# Redesigning a minibinder for a GIY-YIG nuclease family protein

The target is a GIY-YIG nuclease family protein from Hymenobacter.

Target sequence: MPTTNTPACAPRGVGRAAWVAQQKGRKATLYVVRLTGNGETFYKVGITFCFSSRFTRLSLPYALRTFARFSSYNAGQVWDLEKRLHTALAAQTYQPLLPFAGHTECFTDAAAILALLPKQTFILKHVTQDGTANSN

Starting binder sequence: DEDRREAYANLAELIDAIKQLEERGGPPELVEQLQDVARELGRALKGAKPSEFRDYARLIDDIVDAVYYENFQVILKKRASQ

Computed backbone of the complex, before any changes:
Amino acid sequence: MPTTNTPACAPRGVGRAAWVAQQKGRKATLYVVRLTGNGETFYKVGITFCFSSRFTRLSLPYALRTFARFSSYNAGQVWDLEKRLHTALAAQTYQPLLPFAGHTECFTDAAAILALLPKQTFILKHVTQDGTANSN
Amino acid sequence: DEDRREAYANLAELIDAIKQLEERGGPPELVEQLQDVARELGRALKGAKPSEFRDYARLIDDIVDAVYYENFQVILKKRASQ
């Protein structure tokens, strides 16, 4: 996926099958970002195949900082997780005062979002013990 | 060019993820080790051939995932102690 999700002004959900078909062997990432500004602090959940470029050209009225990520090469799993999060947290949604694309996917309780994320394998200790070059 | 940009963007994300871990009171020894890893990656990117940036971008992205998961563990531990 060379581009970000839907355009800023287009209310559009991609179906599960279309999302999976666009993977092209890439790692799918569910991200949780903290948005601050205009006296507001809140969190947005989204999914992408292009995390590093997802935020480089955004013109949002809030400052962004990555708060959490969950990644998998099973793109369907990532799509399902986002849907489950939106369903589980529907009563806790937050409406930002300033408009932007994805404003309906925001929440105020970061801990509630994190409680629903699957456990990932903790591989970091293997890397740090052997240094950066040990990637086998 | 796009792979190089991605690798450096992932490194910046790694540095921020480590800073967040430190801010949350993550294990000091782990934070220090991760800071060393980030410095080594910075040096590696400076010397990398164009053909190596895609592999570096992927490696750094995986490390970022692991560091955010460590941040997550610190948050959960604090909630359990309350």
């Amino acid at each position: 996926m060379p581009t970000t999700n839907t355009p800023a002004c287009a209310p559009r959900g991609v179906g599960r099958a279309a999302w999976v078909a666009q993977q092209k062997g890439r790692k799918a990432t569910l991200y949780v970002v903290r948005l601050t500004g205009n006296g507001e602090t809140f969190y947005k959940v989204g999914i992408t195949f292009c995390f590093s470029s997802r935020f480089t050209r955004l013109s949002l009225p809030y400052a962004l900082r990555t708060f959490a990520r969950f990644s998998s090469y099973n793109a369907g799993q990532v799509w399902d997780l986002e849907k489950r999060l939106h369903t589980a947290l529907a009563a806790q949604t937050y409406q930002p005062l300033l408009p932007f694309a994805g404003h309906t996917e925001c929440f105020t309780d970061a801990a509630a979002i994190l409680a629903l994320l699957p456990k990932q394998t903790f591989i970091l200790k293997h890397v740090t013990q052997d240094g950066t070059a040990n990637s086998n | 060019d796009e792979d190089r940009r991605e690798a450096y963007a992932n490194l910046a994300e790694l540095i921020d993820a480590i800073k967040q871990l430190e801010e949350r009171g993550g294990p000091p020894e782990l934070v220090e080790q991760l800071q060393d890893v980030a410095r080594e990656l910075g040096r590696a990117l400076k010397g990398a051939k164009p053909s190596e940036f895609r592999d570096y971008a992927r490696l750094i992205d995986d490390i970022v995932d692991a560091v955010y998961y460590e941040n997550f563990q610190v948050i959960l531990k604090k909630r359990a102690s309350q």

All structures and effects on binding described here were computed by a prediction model, not measured.

## 1. E13K

In the binder's first helix, E13 lay against target F51 and T66 and hydrogen-bonded to T66. With lysine there, predicted binding was much weaker than for the starting design, which remained the best design so far. The model could no longer place the binder reliably. The charge reversal may have been responsible, since it put a positive side chain near target R69.

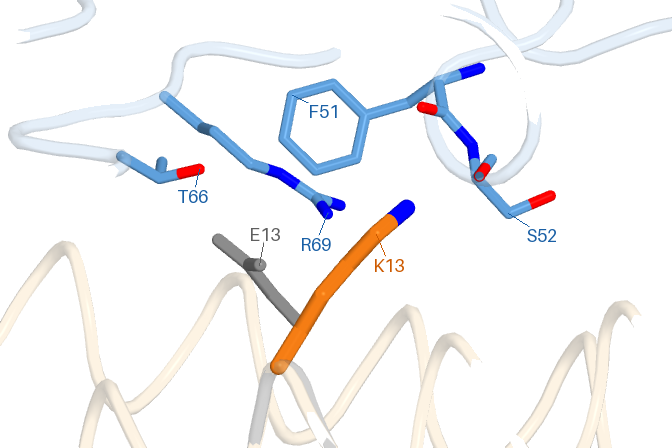
E13K laid onto the earlier pose, with the old side chain in gray, the new one in orange and target F51, S52, T66 and R69 in blue. Dashes in these pictures mark polar contacts in a single prediction; a bond that most other predictions lack is treated as absent in the text.

## 2. D16S

One turn further along, binder D16 rested against target R65 and formed a salt bridge with it. The change to serine was predicted to be neutral and was not kept. S16 had no lasting contact with the target, so this salt bridge appeared dispensable, perhaps because binder Q20 and E23 also engaged that arginine.

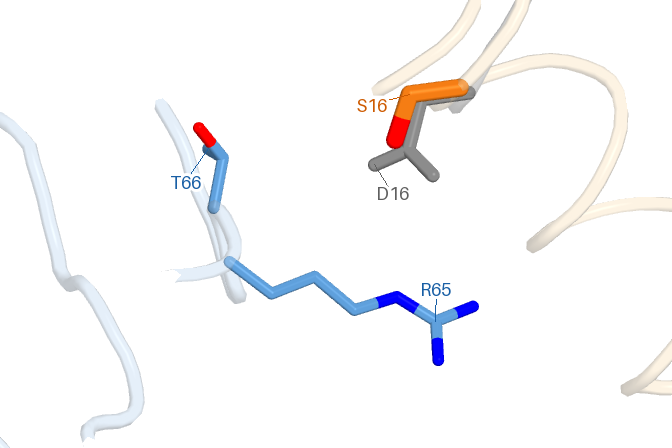
D16S beside target R65 and T66.

## 3. D65Q + Y69T

Both changes lay in the binder's third helix. D65 formed salt bridges with target K27 and R69 and a hydrogen bond with S71, while Y69 leaned on target K119 and Q120 and hydrogen-bonded to the Q120 backbone. Predicted affinity decreased, and the pair was discarded.

The binder adopted a different pose. Q65 met target F70 and S71 and hydrogen-bonded to the S71 backbone and to Q120, while T69 touched target L117. Losing the salt bridges was a plausible cause, but the effects of the two changes could not be separated.

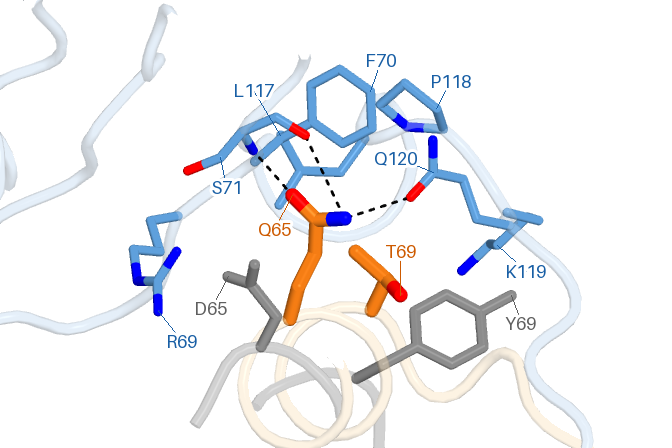
D65Q + Y69T among target R69, F70, S71, L117, K119 and Q120.

## 4. Y69R

This mutant replaced only binder Y69, the tyrosine lying along target K119 and Q120. Predicted binding was essentially unchanged, so the starting design stayed in place. The arginine touched and hydrogen-bonded to target Q120 but gave up the contact with K119. In this setting, a long polar side chain could apparently stand in for the ring.

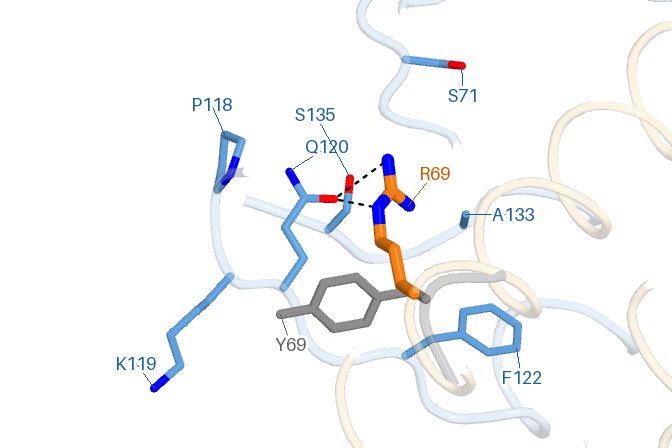
Y69R near target P118, K119, Q120 and F122.

## 5. L41F + D55S

Neither L41, in the binder's second helix, nor D55, in its third, made a consistent contact with the target. Together the changes were predicted to be beneficial, and this mutant became the best design so far.

The new residues had no consistent target contacts either, although binder A66 gained one with target F122. An indirect effect on how the helices sat was possible, but the contacts did not explain the gain, and neither change could be credited alone.

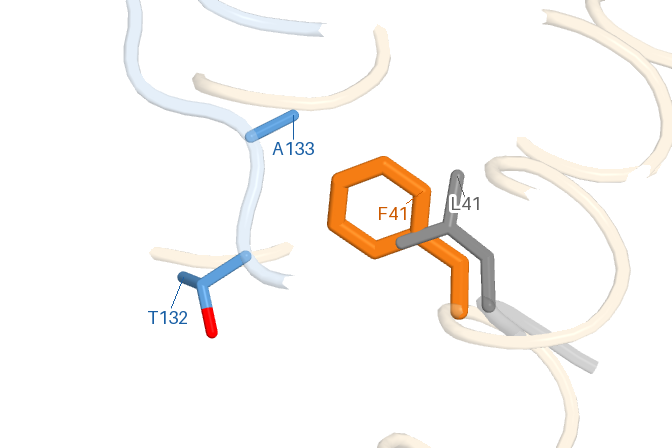
L41F with target T132 and A133.

## 6. D65W

Binder D65 paired with target K27 and R69 and hydrogen-bonded to S71. Tryptophan caused a large decrease in predicted affinity and was rejected. No dependable binding arrangement emerged. A bulky, uncharged ring was probably a poor match for this positive, polar patch. Both mutants that removed the aspartate had fared worse, consistent with a need for its charge.

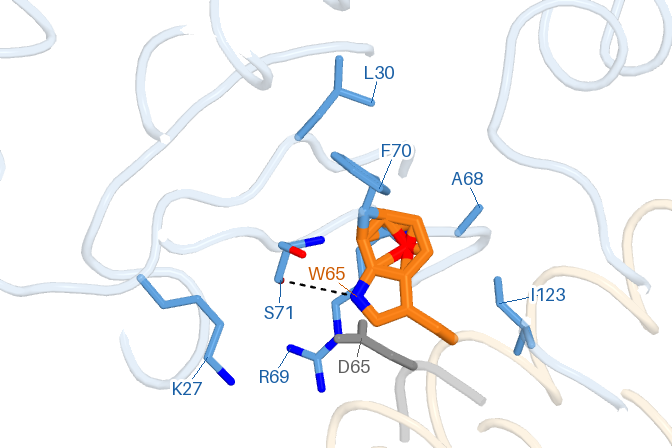
D65W among target K27, A68, R69, F70 and S71.

## 7. R24F

R24, in the binder's first helix, only grazed target F67. Predicted binding was weaker with phenylalanine, and the arginine was retained. F24 made equally marginal contact, so no substantial packing developed between the two rings. The contacts offered no clear reason for the decline.

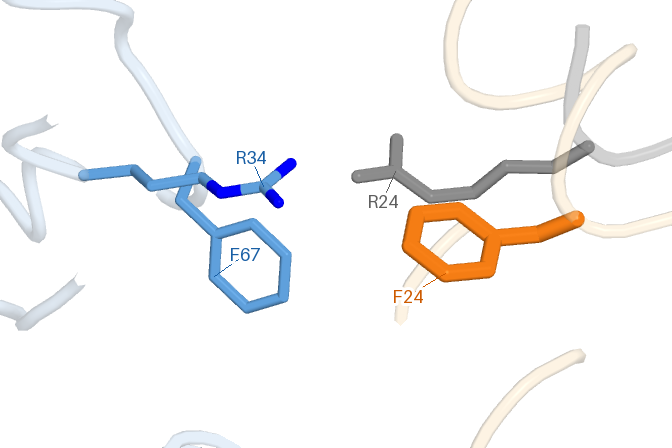
R24F near target R34 and F67.

## 8. E13P

In the best design so far, binder E13 touched target F51 and hydrogen-bonded to T66. Proline was predicted to be deleterious and was not adopted. It still reached F51, but the hydrogen bond disappeared, as did the contact between binder I75 and target F67. Proline lacks the backbone NH that a helix uses for hydrogen bonding, so it may also have disturbed the first helix.

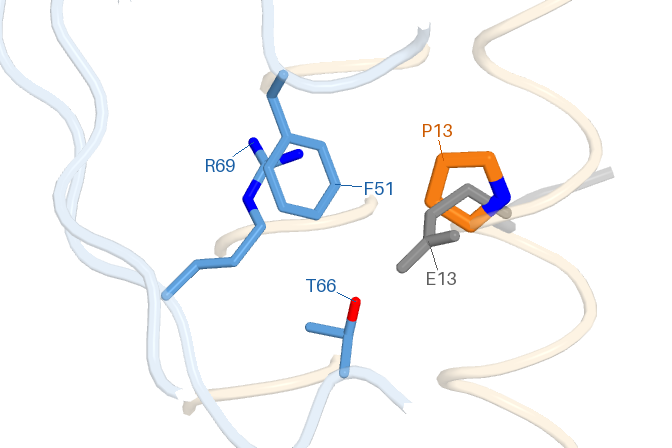
P13 replacing E13 near target F51, T66 and R69.

## 9. F72K

F72, in the binder's third helix, sat against L114 in a target helix. With lysine, predicted affinity increased, and the change joined L41F + D55S in the best design so far.

K72 kept the L114 contact, reached target L117 and hydrogen-bonded to the backbone of L117 and P118. Further contacts appeared between binder D65 and target Q120, binder Y68 and target A68, and binder L76 and target L114. Lysine probably suited the site because its carbon chain could lie along the leucines while its amino group reached backbone carbonyls, to which phenylalanine cannot donate hydrogen bonds.

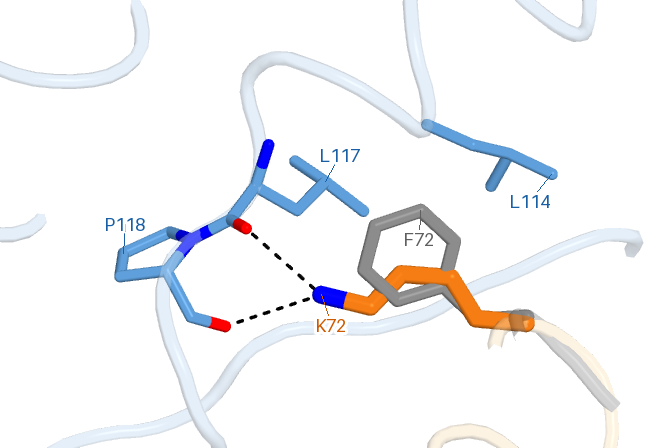
F72K beside target L114, L117 and P118.

## 10. A66I

The methyl group of binder A66, in the third helix, touched L124 in a target loop. Isoleucine made predicted binding far weaker and was dropped. The model found no convincing placement for this mutant. Although a larger hydrophobic residue can improve packing against leucine, there was probably too little room here for a branched side chain.

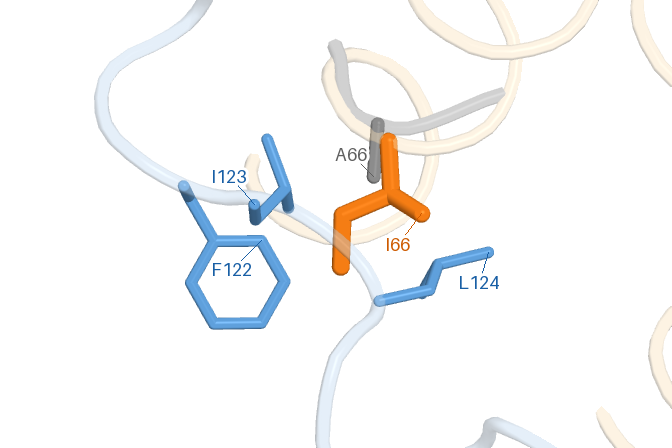
A66I laid onto the earlier pose, near target F122, I123 and L124.

## 11. Y69R

Arginine was tried again at binder position 69, now alongside L41F, D55S and F72K. The tyrosine it replaced lay against target K119 and Q120. This time the change was predicted to be strongly deleterious, and it was set aside.

The arginine touched only Q120, without its earlier hydrogen bond. Binder D62 lost contact with target F122 and binder D65 with target Q120, although binder E13 regained packing against target T66. With binder K72 now a turn away and target K119 nearby, another positive charge may have been too much. A change tolerated in one sequence need not be tolerated in the next.

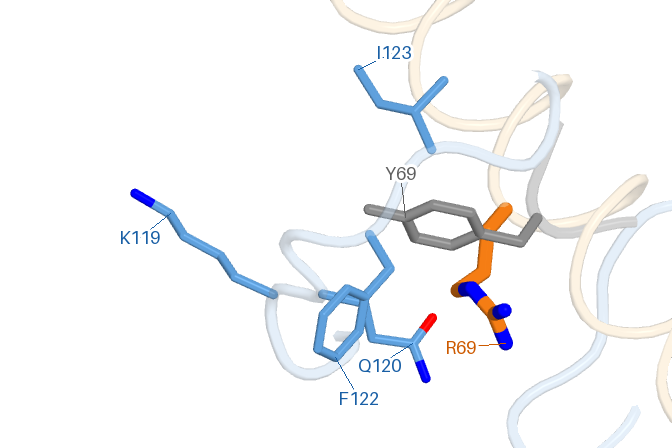
Y69R near target K119, Q120, F122 and I123.

## 12. A66E

This mutant put glutamate in place of binder A66, next to target L124. Predicted affinity fell sharply, so alanine stayed. The modelled complex had no trustworthy arrangement. Burying a charge against a hydrophobic loop would be costly, but the similar result with isoleucine suggested size as the shared problem.

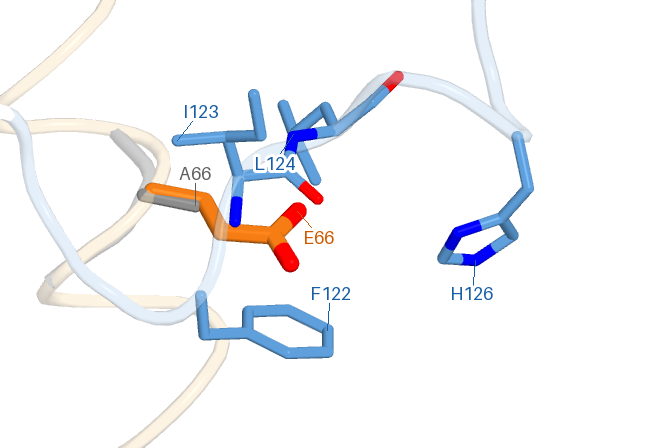
A66E laid onto the earlier pose, with target F122, I123, L124 and H126.

## 13. E70K

Binder E70, a turn beyond A66, also rested on target L124. Predicted binding became much weaker with lysine, and the change was not carried forward. The binder's position on the target was left uncertain. E70 had shown no salt bridge to the target, so its contacts did not explain the loss. One possibility was that the helix needed its negative charge to face a lysine- and arginine-bearing surface.

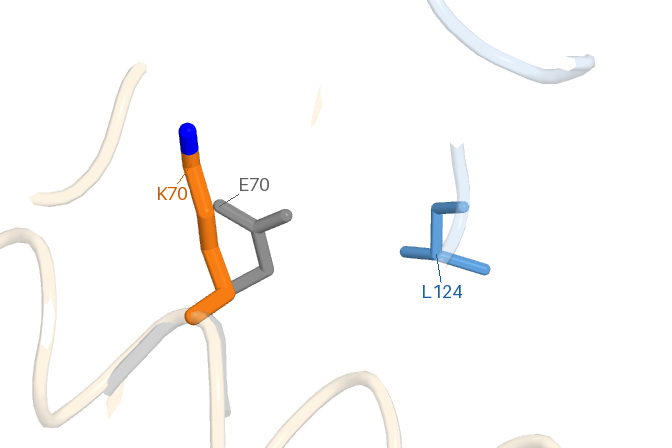
E70K laid onto the earlier pose, beside target L124.

## 14. Q33M + D61Y

Q33, in the binder's second helix, had no regular target partner at this stage. D61, in the third, formed salt bridges with target K27 and R69 and a backbone hydrogen bond with R69. The pair was predicted to be highly deleterious and was discarded. The model did not settle on a credible complex. Removing the well-connected aspartate was the likelier cause, though neither change was tested alone.

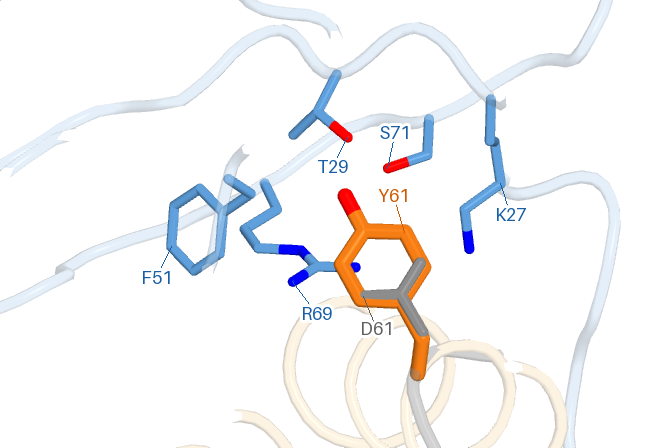
D61Y laid onto the earlier pose, among target K27, T29, F51, R69 and S71.

## 15. R79I

Near the binder's C-terminus, R79 lay against target A111. Isoleucine greatly reduced predicted affinity, leaving the best design so far unchanged. No reliable pose was obtained. The shorter, uncharged side chain may have lacked arginine's reach and its attraction to the nearby target D109.

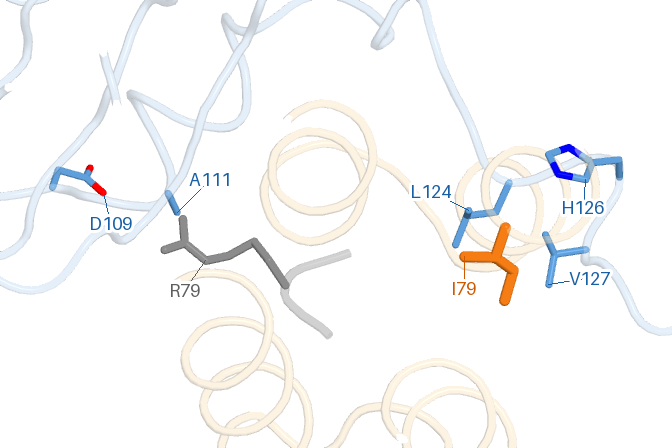
R79I laid onto the earlier pose, with target D109, A111, L124 and H126.

## 16. Y69E

Binder Y69, still lying against target K119 and Q120, was next replaced by glutamate. Predicted binding was much stronger, and this mutant became the best design so far.

E69 preserved both contacts and restored the hydrogen bond to the target Q120 backbone seen in the starting design. No salt bridge with K119 appeared, but a negative charge between that lysine and binder K72 was plausibly favorable. This fitted the opposite result for arginine in the same sequence.

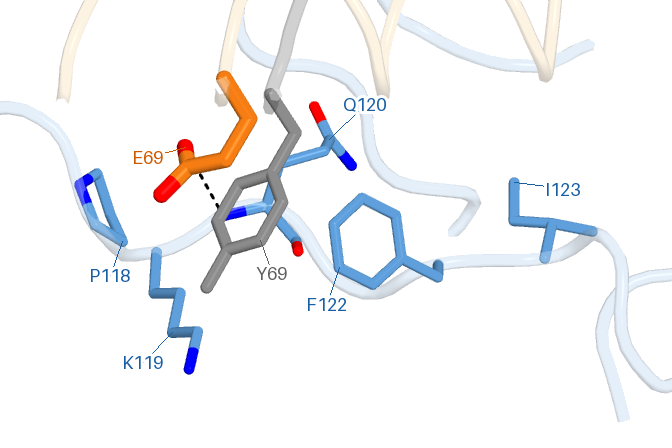
Y69E beside target P118, K119, Q120 and F122.

## 17. E13M + S55E

Binder E13 touched target F51 and hydrogen-bonded to T66, while binder S55 only brushed target D130, G131 and T132. Predicted affinity stayed about level, and the pair was not kept.

The pose shifted, with M13 lying against target F51 and S52 and E55 making no persistent contact. Methionine's packing may have made up for the lost hydrogen bond, or the two changes may have offset each other. Position 13 thus did not seem strictly to require an acid, despite the results with lysine and proline.

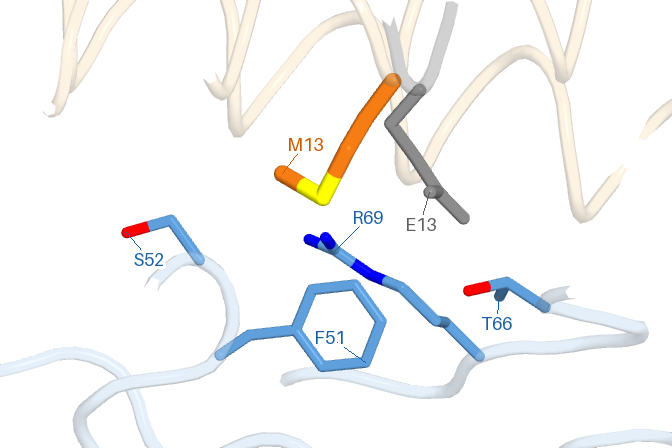
E13M near target F51, S52, T66 and R69.

## 18. K46R

K46, in the binder's second helix, had no sustained contact with the target. Arginine was predicted to be neutral and was not adopted. It likewise stayed clear of the target, as expected for a conservative change away from the interface. A salt bridge present by then between binder R79 and target D109 was lost without evident cost.

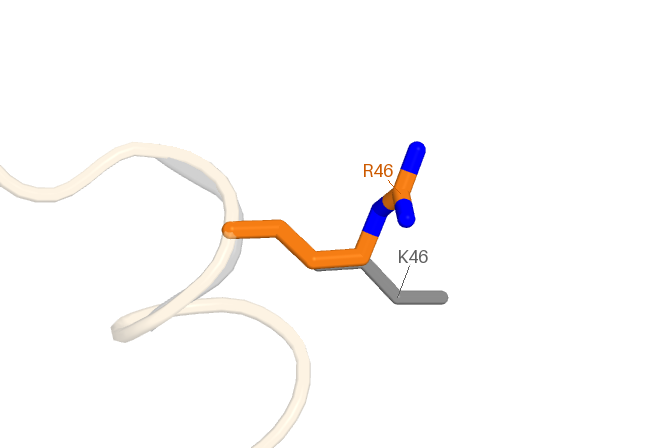
K46R, with no target residue close enough to be drawn.

## The final design and what the target favors

The best design overall was mutant 16, carrying L41F + D55S + Y69E + F72K. Its interface was modelled with confidence, and its predicted binding was much stronger than that of the starting design.

Final binder sequence: DEDRREAYANLAELIDAIKQLEERGGPPELVEQLQDVAREFGRALKGAKPSEFRSYARLIDDIVDAVYEENKQVILKKRASQ

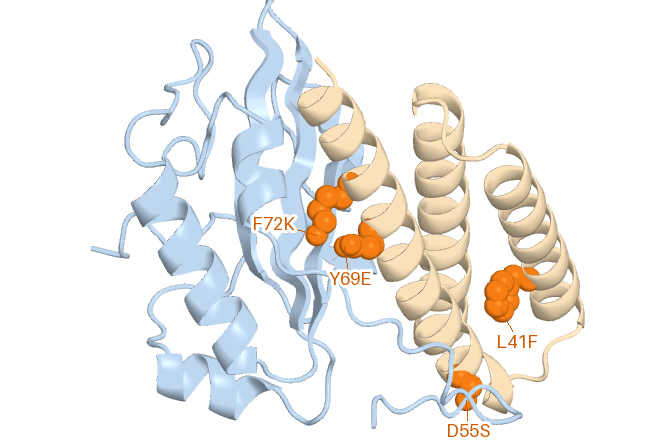
The final complex, with the target in pale blue, the binder in pale orange and the side chains that differ from the start as orange spheres.

The predictions favored an interface carried mainly by the binder's third helix, with acids facing the target's positive residues: D61 and D65 toward target K27 and R69, D62 toward K27, and E69 beside target K119 and Q120. At binder position 72 they favored lysine, able both to lie along target L114 and L117 and to bond to the loop backbone. They also preferred a small residue at binder position 66, against target F122 or L124, glutamate over lysine at 70, and arginine over isoleucine at 79. Binder V64, Y68, I75 and L76 supplied packing against the target's strand and L114, though they were never varied.

The first helix added contacts with target F51, R65 and T66. There, D16 was replaceable, and position 13 accepted glutamate or, in a paired change, methionine. Binder F41 and S55 were favored together, for reasons that remained unclear.

The predictions argued against lysine or proline at binder position 13, phenylalanine at 24, larger side chains at 66, trading the acids at 61 and 65 for aromatic rings, and added positive charge at 69 or 70 once K72 was present.